Researcher: The target is bacterial small ribosomal subunit protein bS16: MERIRLQRFGRCHQPFYAIVVANKKSKRDGKCIERLGYYNPFAAGSEKTINLNIERYQYWFEKGAQPSDKAKYLFKLAKKTLRTENESQ
The starting nanobody, numbered sequentially along its chain: DVQLVESGGGLVQAGGSLGLSCAASGTIDSDYLAGWYRQAPGKQREMVATSLPVLGPGYADSAKGRFTISRDNAKNTVYLQMNSLKPEDTAVYYCNYRKIVGYYSSEEYWGQGTQVTVSS

Folding the sequences together gives this model.
């Protein structure tokens, strides 16, 4: 039984979140089945604010992985961001 | 356009407290990241606190345990409560709203700043 959730990836003064697939029984920090992407709310310059592999997220969701509310929010944000980027170009 | 107006700055003795507020005029929704930044003379602007949609607040190490960010989306206002102030907290404090609109771009607004001076 898999979960799609956030892990704090960064160790410094700025929160940086990885979006990951993890087994529910695997509660150890840093251990995950697949990293789907990241969210950096403090991104600046050439850094991406959000980078999520939409296809892999959907794959795991369709396999029954349960996303947290935070992961669902970031999925929606990533889809909006991709949509806006395509419309601007 | 959105305009941001900070208030609550002033002179305070070390150990004291100040509450800052930032009111937004215009259209701001809950998808904006709200934040407080500061800039001391001769230094670069630095993050102090942020309020992220769904994910909650974040703080610089220099602010943890002393400062609290909150937001009232109904009033389009974000607040910074600053306690146990130190002389090194002396700076111009800016509020910031931003919304991610692309991988490398965001819609961003800054206030004009409010001076906070902490005397020893």
């Amino acid at each position: 039984m898999e979960r799609i959730r956030l892990q704090r990836f960064g160790r410094c003064h700025q929160p940086f979140y990885a979006i990951v697939v993890a087994n529910k029984k695997s509660k150890r920090d840093g251990k995950c089945i697949e990293r789907l992407g990241y969210y950096n709310p403090f991104a600046a310059g050439s850094e991406k604010t959000i980078n999520l592999n939409i296809e892999r997220y959907q794959y795991w969701f369709e396999k029954g992985a349960q996303p947290s509310d935070k992961a669902k929010y970031l999925f929606k944000l990533a889809k909006k961001t991709l949509r806006t980027e395509n419309e601007s170009q | 356009d959105v305009q941001l107006v900070e208030s609550g700055g002033g002179l305070v003795q070390a150990g004291g407290s100040l509450g800052l507020s930032c009111a937004a005029s215009g259209t701001i929704d809950s998808d904006y990241l709200a934040g407080w930044y500061r800039q001391a003379p001769g230094k670069q602007r630095e993050m102090v606190a942020t309020s992220l949609p769904v994910l909650g607040p974040g703080y610089a190490d220099s602010a943890k345990g002393r400062f609290t960010i909150s937001r009232d989306n109904a009033k389009n206002t974000v607040y910074l409560q600053m306690n146990s102030l130190k002389p090194e907290d002396t700076a111009v404090y800016y509020c910031n709203y931003r919304k991610i609109v692309g991988y490398y771009s965001s819609e961003e607004y800054w206030g004009q700043g409010t001076q906070v001076t902490v005397s020893s």

Modeller: All structures and binding outcomes here are computed, not measured.

Researcher: Would Arg98→Ser, in the nanobody's CDR3, make it a better binder?

Modeller: Probably not; predicted binding looks worse. Neither the start nor this variant docks convincingly, so contacts cannot explain the drop.

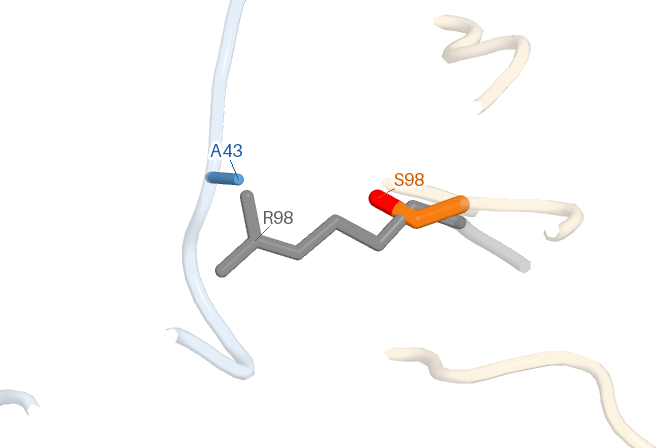
Arg98→Ser near target Ala43, with the old binder overlaid on the new pose, the old side chain gray, the new orange and target residues blue. Throughout, dashed lines are the polar contacts of just the one model drawn; the description keeps to bonds found in a majority of the models.

Researcher: Hypothetically, would Gly102→Arg in CDR3 make binding worse or better?

Modeller: Worse, as modelled. Arginine adds bulk and charge where glycine allows flexibility, but without a dependable pose the cause is unknown.

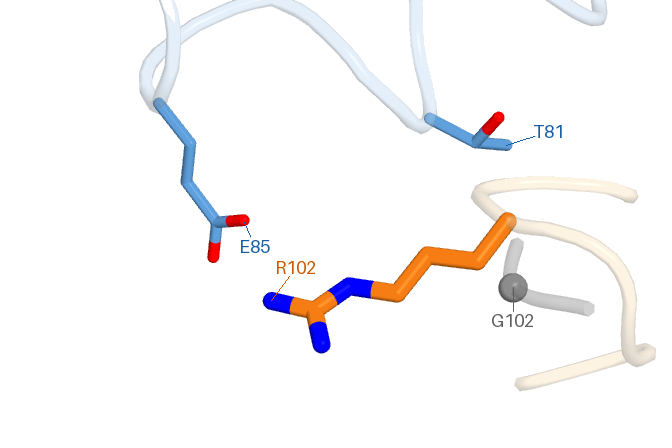
Gly102→Arg with target Thr81 and Glu85.

Researcher: Suppose I introduce Asp31→Val/Arg98→Trp, in CDR1 and CDR3. What happens?

Modeller: Predicted binding decreases. Both swap charge for hydrophobic surface, but the pose stays uncertain and their effects cannot be separated.

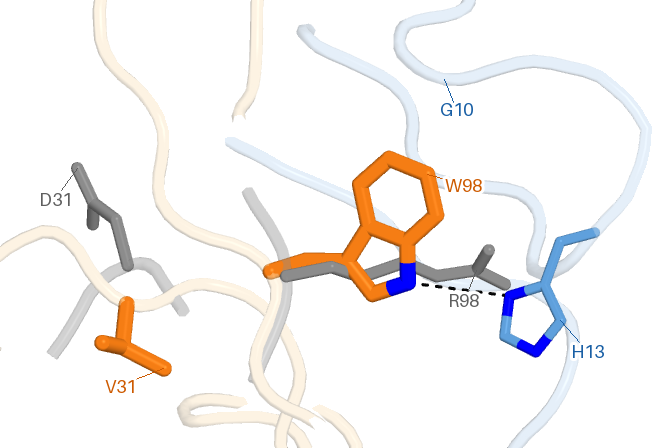
Asp31→Val/Arg98→Trp with target Gly10 and His13, the old binder overlaid on the new pose.

Researcher: Is Tyr104→Trp in CDR3 affinity-enhancing, affinity-reducing or neutral?

Modeller: Affinity-reducing, by prediction. The larger ring brings no settled binding position, leaving no reliable contacts to interpret.

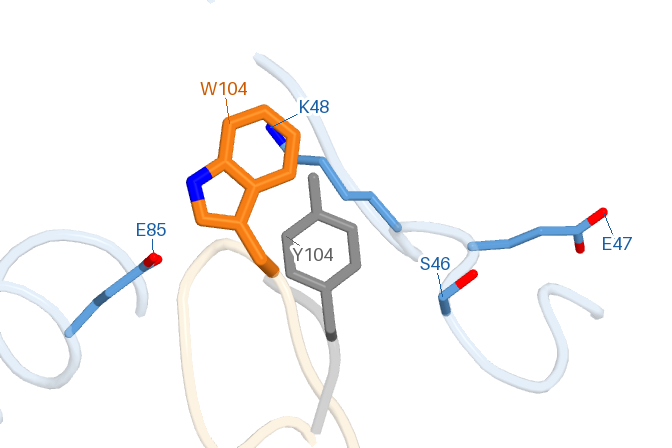
Tyr104→Trp with target Ser46, Glu47, Lys48 and Glu85.

Researcher: Does Ile100→Tyr, also in CDR3, represent an improvement?

Modeller: No, a predicted regression. Docking is still unresolved with an aromatic replacing the branched side chain, so the start remains the current lead.

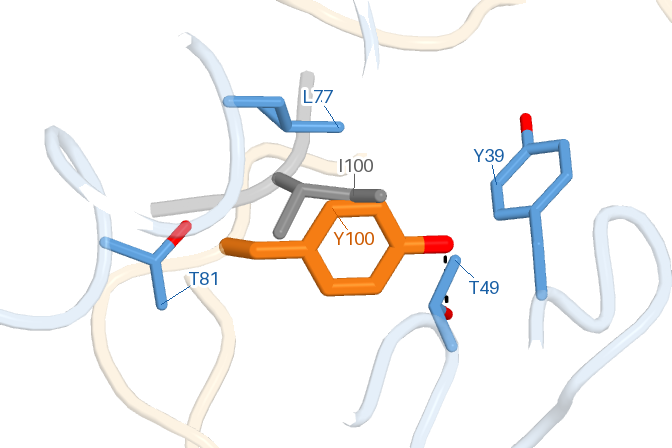
Ile100→Tyr with target Tyr39, Thr49, Leu77 and Thr81.

Researcher: Is Thr50→Phe in CDR2 a stronger binder than the current lead?

Modeller: Yes, predicted to be far stronger, and it becomes the current lead. A credible pose appears, with the new ring against target His13, Pro15 and Phe42. Phenylalanine plausibly anchors the nanobody by covering a ring-rich patch that threonine is too small to span.

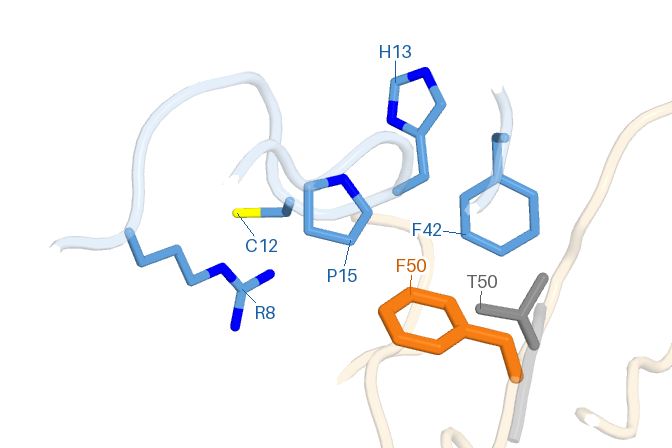
Thr50→Phe with target Arg8, His13, Pro15 and Phe42.

Researcher: Would Leu52→Val/Val54→Tyr/Tyr103→Arg, across CDR2 and CDR3, make the binder better?

Modeller: Probably not; it is predicted to be worse. Position 52 keeps target Pro41 but loses Tyr17, while position 54 keeps target Tyr73 but loses Lys70. The new arginine forms a salt bridge with target Glu85, yet sits near the similarly charged Lys48. Lost packing or repulsion could be responsible.

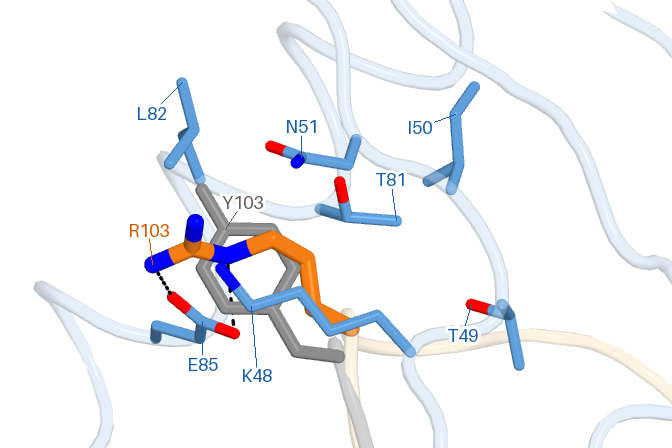
Tyr103→Arg with target Lys48, Thr49, Leu82 and Glu85.

Researcher: Would Arg98→Leu make binding worse or better?

Modeller: Neither, in the prediction, so it is not kept. Arginine rests on target Phe42 and hydrogen-bonds to the Ala43 backbone; leucine only grazes Pro41. New contacts elsewhere may compensate: binder Ile100 meets target Pro41, and binder Val101's backbone bonds to target Thr84.

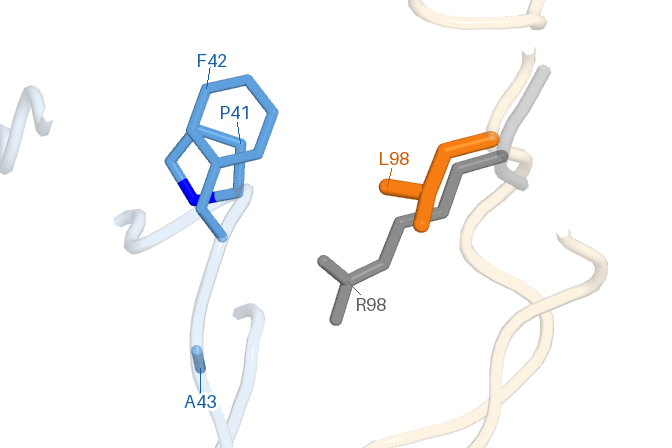
Arg98→Leu with target Pro41, Phe42 and Ala43.

Researcher: What happens to binding with Leu52→Tyr in CDR2?

Modeller: Predicted binding decreases sharply, and the pose becomes unreliable. Leucine nestles against target Tyr17 and Pro41, where a long, rigid ring probably does not fit.

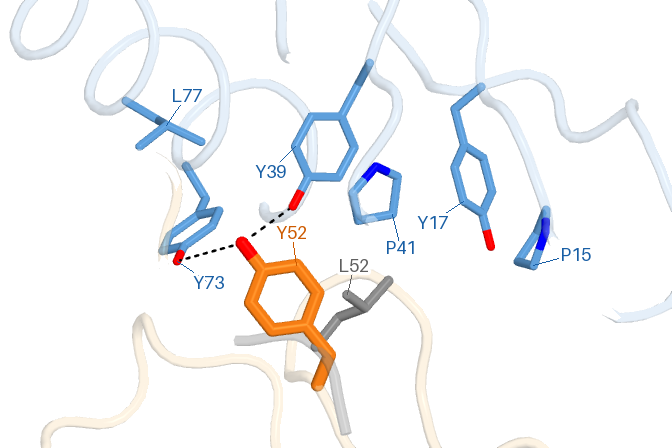
Leu52→Tyr with target Pro15, Tyr17, Tyr39 and Pro41.

Researcher: How would you classify Leu33→Asn/Tyr103→Val, in CDR1 and CDR3?

Modeller: Affinity-enhancing, as computed, and this becomes the current lead. Leucine only packs against target Pro41 and Phe42; asparagine keeps Phe42 and adds hydrogen bonds to Tyr39 and the Pro41 backbone. Valine gives up target Glu85 but retains Lys48, Thr81 and the backbone bonds to Thr49, which need no ring. The added bonds may outweigh the losses, including binder Phe50's contact with target His13, though neither mutation is isolated.

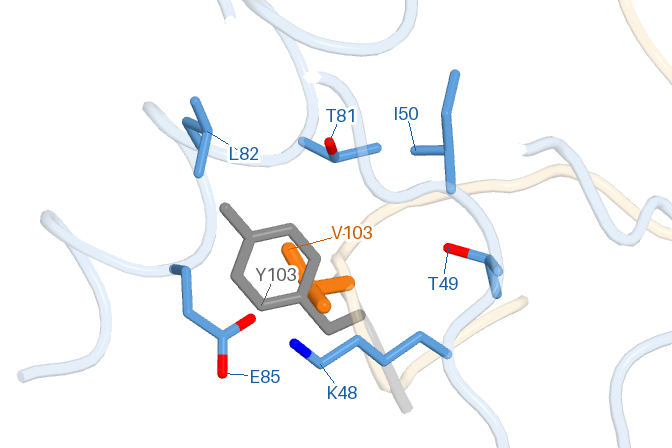
Tyr103→Val with target Lys48, Thr49, Thr81 and Glu85.

Researcher: Does Leu55→Arg in CDR2 improve binding?

Modeller: No, it is a large predicted regression, with no trustworthy pose. Leucine sits among target Leu6, Tyr17, Tyr39, Lys70 and Tyr73. Burying a positive charge in that mostly hydrophobic pocket, beside a lysine, is probably costly.

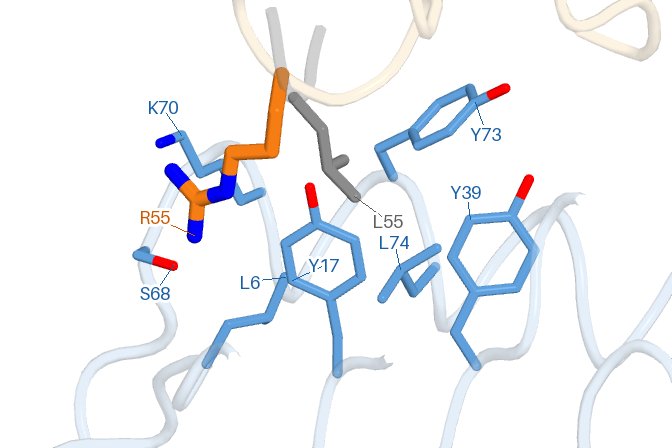
Leu55→Arg, overlaid on the earlier design's pose, with target Leu6, Tyr17, Lys70 and Tyr73.

Researcher: Is Leu55→Thr stronger than the current lead?

Modeller: No, it is predicted to be far weaker, again without settled docking. Threonine is uncharged but small and polar, suggesting that the pocket needs filling with hydrophobic bulk.

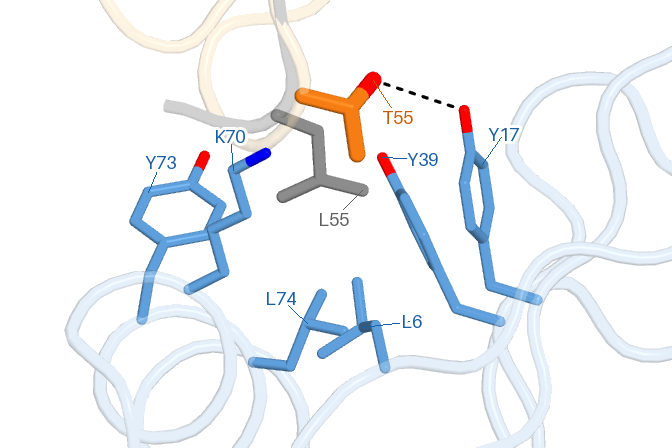
Leu55→Thr with target Leu6, Tyr17, Tyr39 and Tyr73.

Researcher: Would Leu55→Ile/Pro57→Thr/Arg98→Leu make the binder better?

Modeller: Probably, yes; predicted binding improves, and all three are carried forward. Isoleucine stays hydrophobic, trades target Tyr39 for Leu74, and gains a backbone hydrogen bond to Lys70. Position 57 in CDR2 makes no lasting contact either way. Binder Leu98 lies on target Phe42, without arginine's bond to Ala43. Since Arg98→Leu alone looks neutral in an earlier lead, a better pocket fit is plausible, but unproven.

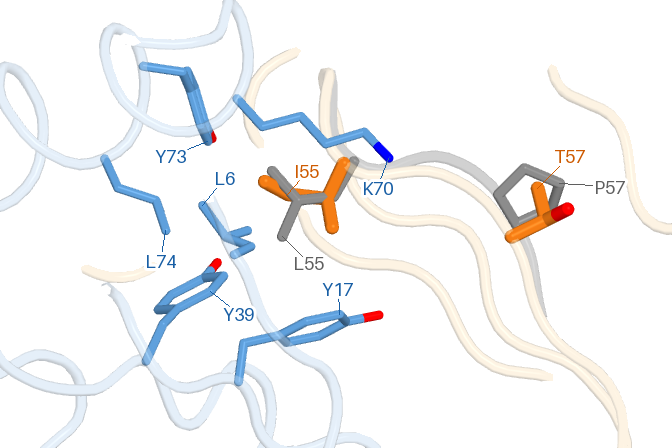
Leu55→Ile/Pro57→Thr with target Leu6, Tyr39, Lys70 and Leu74.

Researcher: Would Phe50→Leu/Leu98→Asn make binding worse or better?

Modeller: Much worse, as modelled. Position 50 keeps target Pro15 and Phe42 but no longer reaches Arg8, and position 98 leaves Phe42, merely brushing Pro41. Binder Leu52 also loses target Phe42, and binder Asn33 its bond to target Pro41. Together the mutations seem to loosen this whole patch.

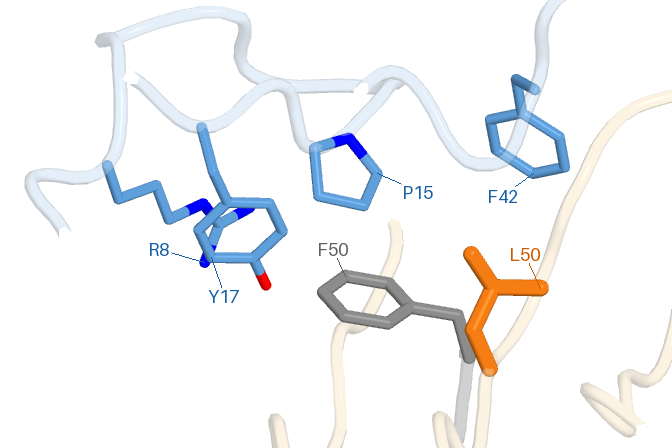
Phe50→Leu with target Arg8, Pro15, Tyr17 and Phe42.

Researcher: Suppose I introduce Tyr104→Pro. What happens?

Modeller: Predicted binding falls steeply. Tyrosine lies against target Ser46 and Lys48; proline keeps only Ser46. Binder Val101 and Gly102 also lose their backbone bonds to target Thr84 and Thr49, respectively, so proline's constrained backbone may distort CDR3.

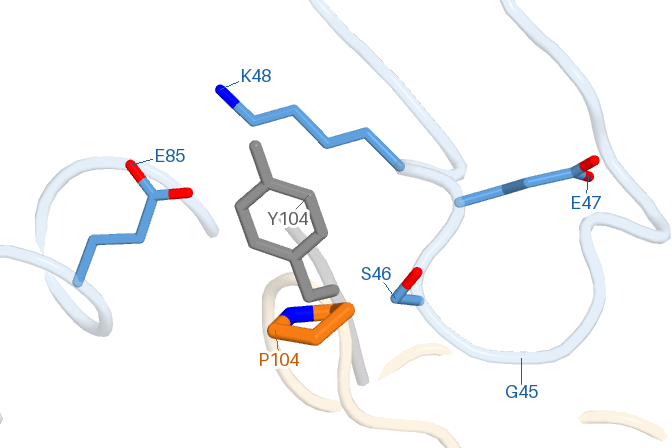
Tyr104→Pro with target Ser46, Glu47 and Lys48.

Researcher: Is Asn96→Leu, at the base of CDR3, enhancing, reducing or neutral?

Modeller: Neutral for predicted affinity, so the current lead stands. Asparagine hardly reaches target Phe42, whereas leucine packs against it. That ring already has several binder partners, so another may add little.

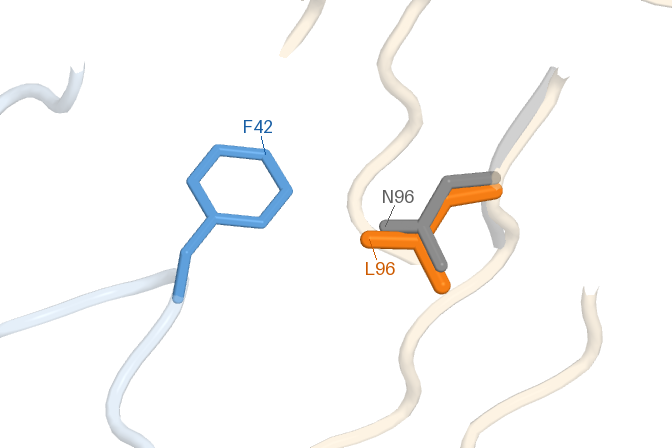
Asn96→Leu with target Phe42.

Researcher: Does Leu98→Phe represent an improvement?

Modeller: No, a predicted regression. Phenylalanine keeps leucine's contact with target Phe42 and adds Pro41, so the contacts do not explain the loss. Touching more of the target need not mean fitting it better.

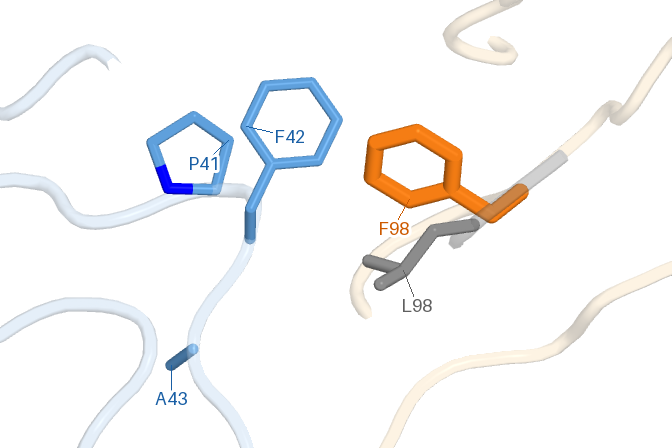
Leu98→Phe with target Pro41, Phe42 and Ala43.

Researcher: Is Phe50→Thr/Ile55→Leu stronger than the current lead?

Modeller: No, far weaker by prediction. Threonine retains target Phe42 but loses Arg8 and Pro15. Leucine regains target Tyr39 but loses Tyr73, Leu74 and the backbone bond to Lys70. Both may contribute, though the earlier gain from Thr50→Phe alone points to the missing ring.

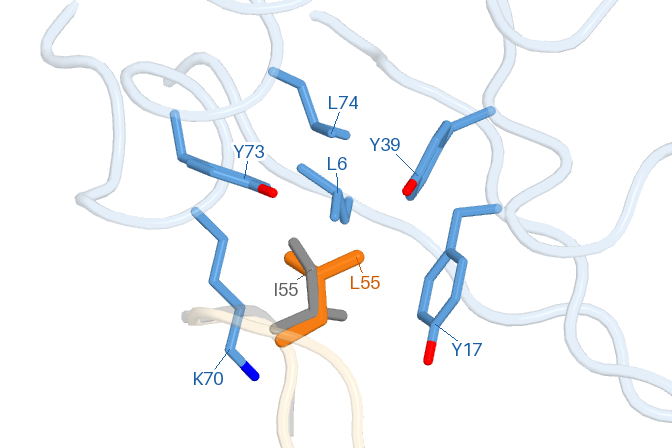
Ile55→Leu with target Tyr39, Lys70, Tyr73 and Leu74.

Researcher: Would Pro53→Met in CDR2 make the binder better?

Modeller: Probably not; predicted binding looks worse. Methionine packs against target Tyr73, which proline only skims, and binder Met47 gains target His13. However, binder Ile55 loses target Tyr73, and binder Asn33 loses target Phe42 and its bond to Pro41. Proline may hold the loop in a shape that supports those contacts.

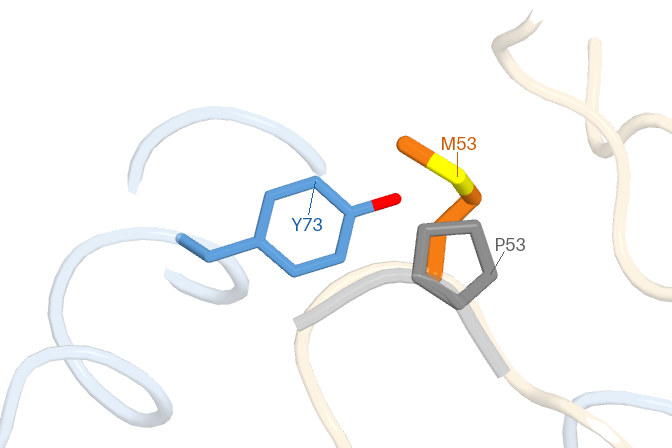
Pro53→Met with target Tyr73.

Researcher: Which design is best overall?

Modeller: The one carrying Leu33→Asn/Thr50→Phe/Leu55→Ile/Pro57→Thr/Arg98→Leu/Tyr103→Val. It is predicted to bind far better than the start, with moderate confidence in the interface.
Its sequence is: DVQLVESGGGLVQAGGSLGLSCAASGTIDSDYNAGWYRQAPGKQREMVAFSLPVIGTGYADSAKGRFTISRDNAKNTVYLQMNSLKPEDTAVYYCNYLKIVGVYSSEEYWGQGTQVTVSS

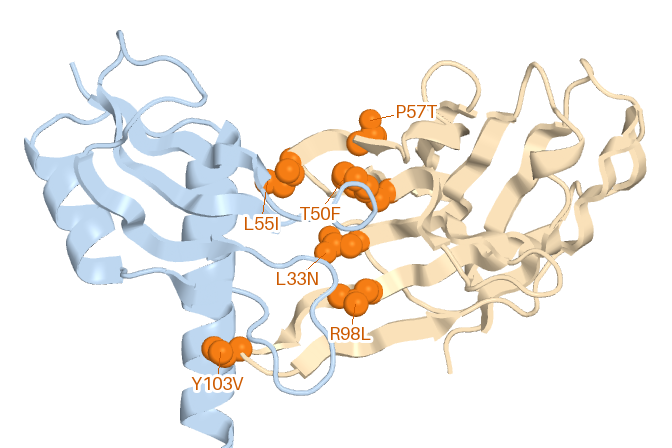
The final complex, target pale blue and binder pale orange, with side chains that differ from the start as orange spheres.

Researcher: What does this target want from a binder?

Modeller: The predictions favor an aromatic ring at binder position 50, covering target Arg8, Pro15 and Phe42. Around target Pro41 and Phe42, they favor leucine at binder position 52 and accommodate leucine at 98 and a hydrogen-bonding asparagine at 33. Binder position 55 suits isoleucine or leucine, filling the pocket around target Leu6, Tyr17, Lys70 and Tyr73, with binder Pro53 and Val54 alongside.

In CDR3, they favor preserving the backbone bonds from positions 101 to 103 to target Thr84 and Thr49, with Tyr104 against target Ser46 and Lys48. Binder Asp31 also forms a salt bridge with target Lys80 in the final model.

They disfavor charged or small polar residues at binder position 55, shrinking 50, aromatic rings at 52 or 98, and proline at 104.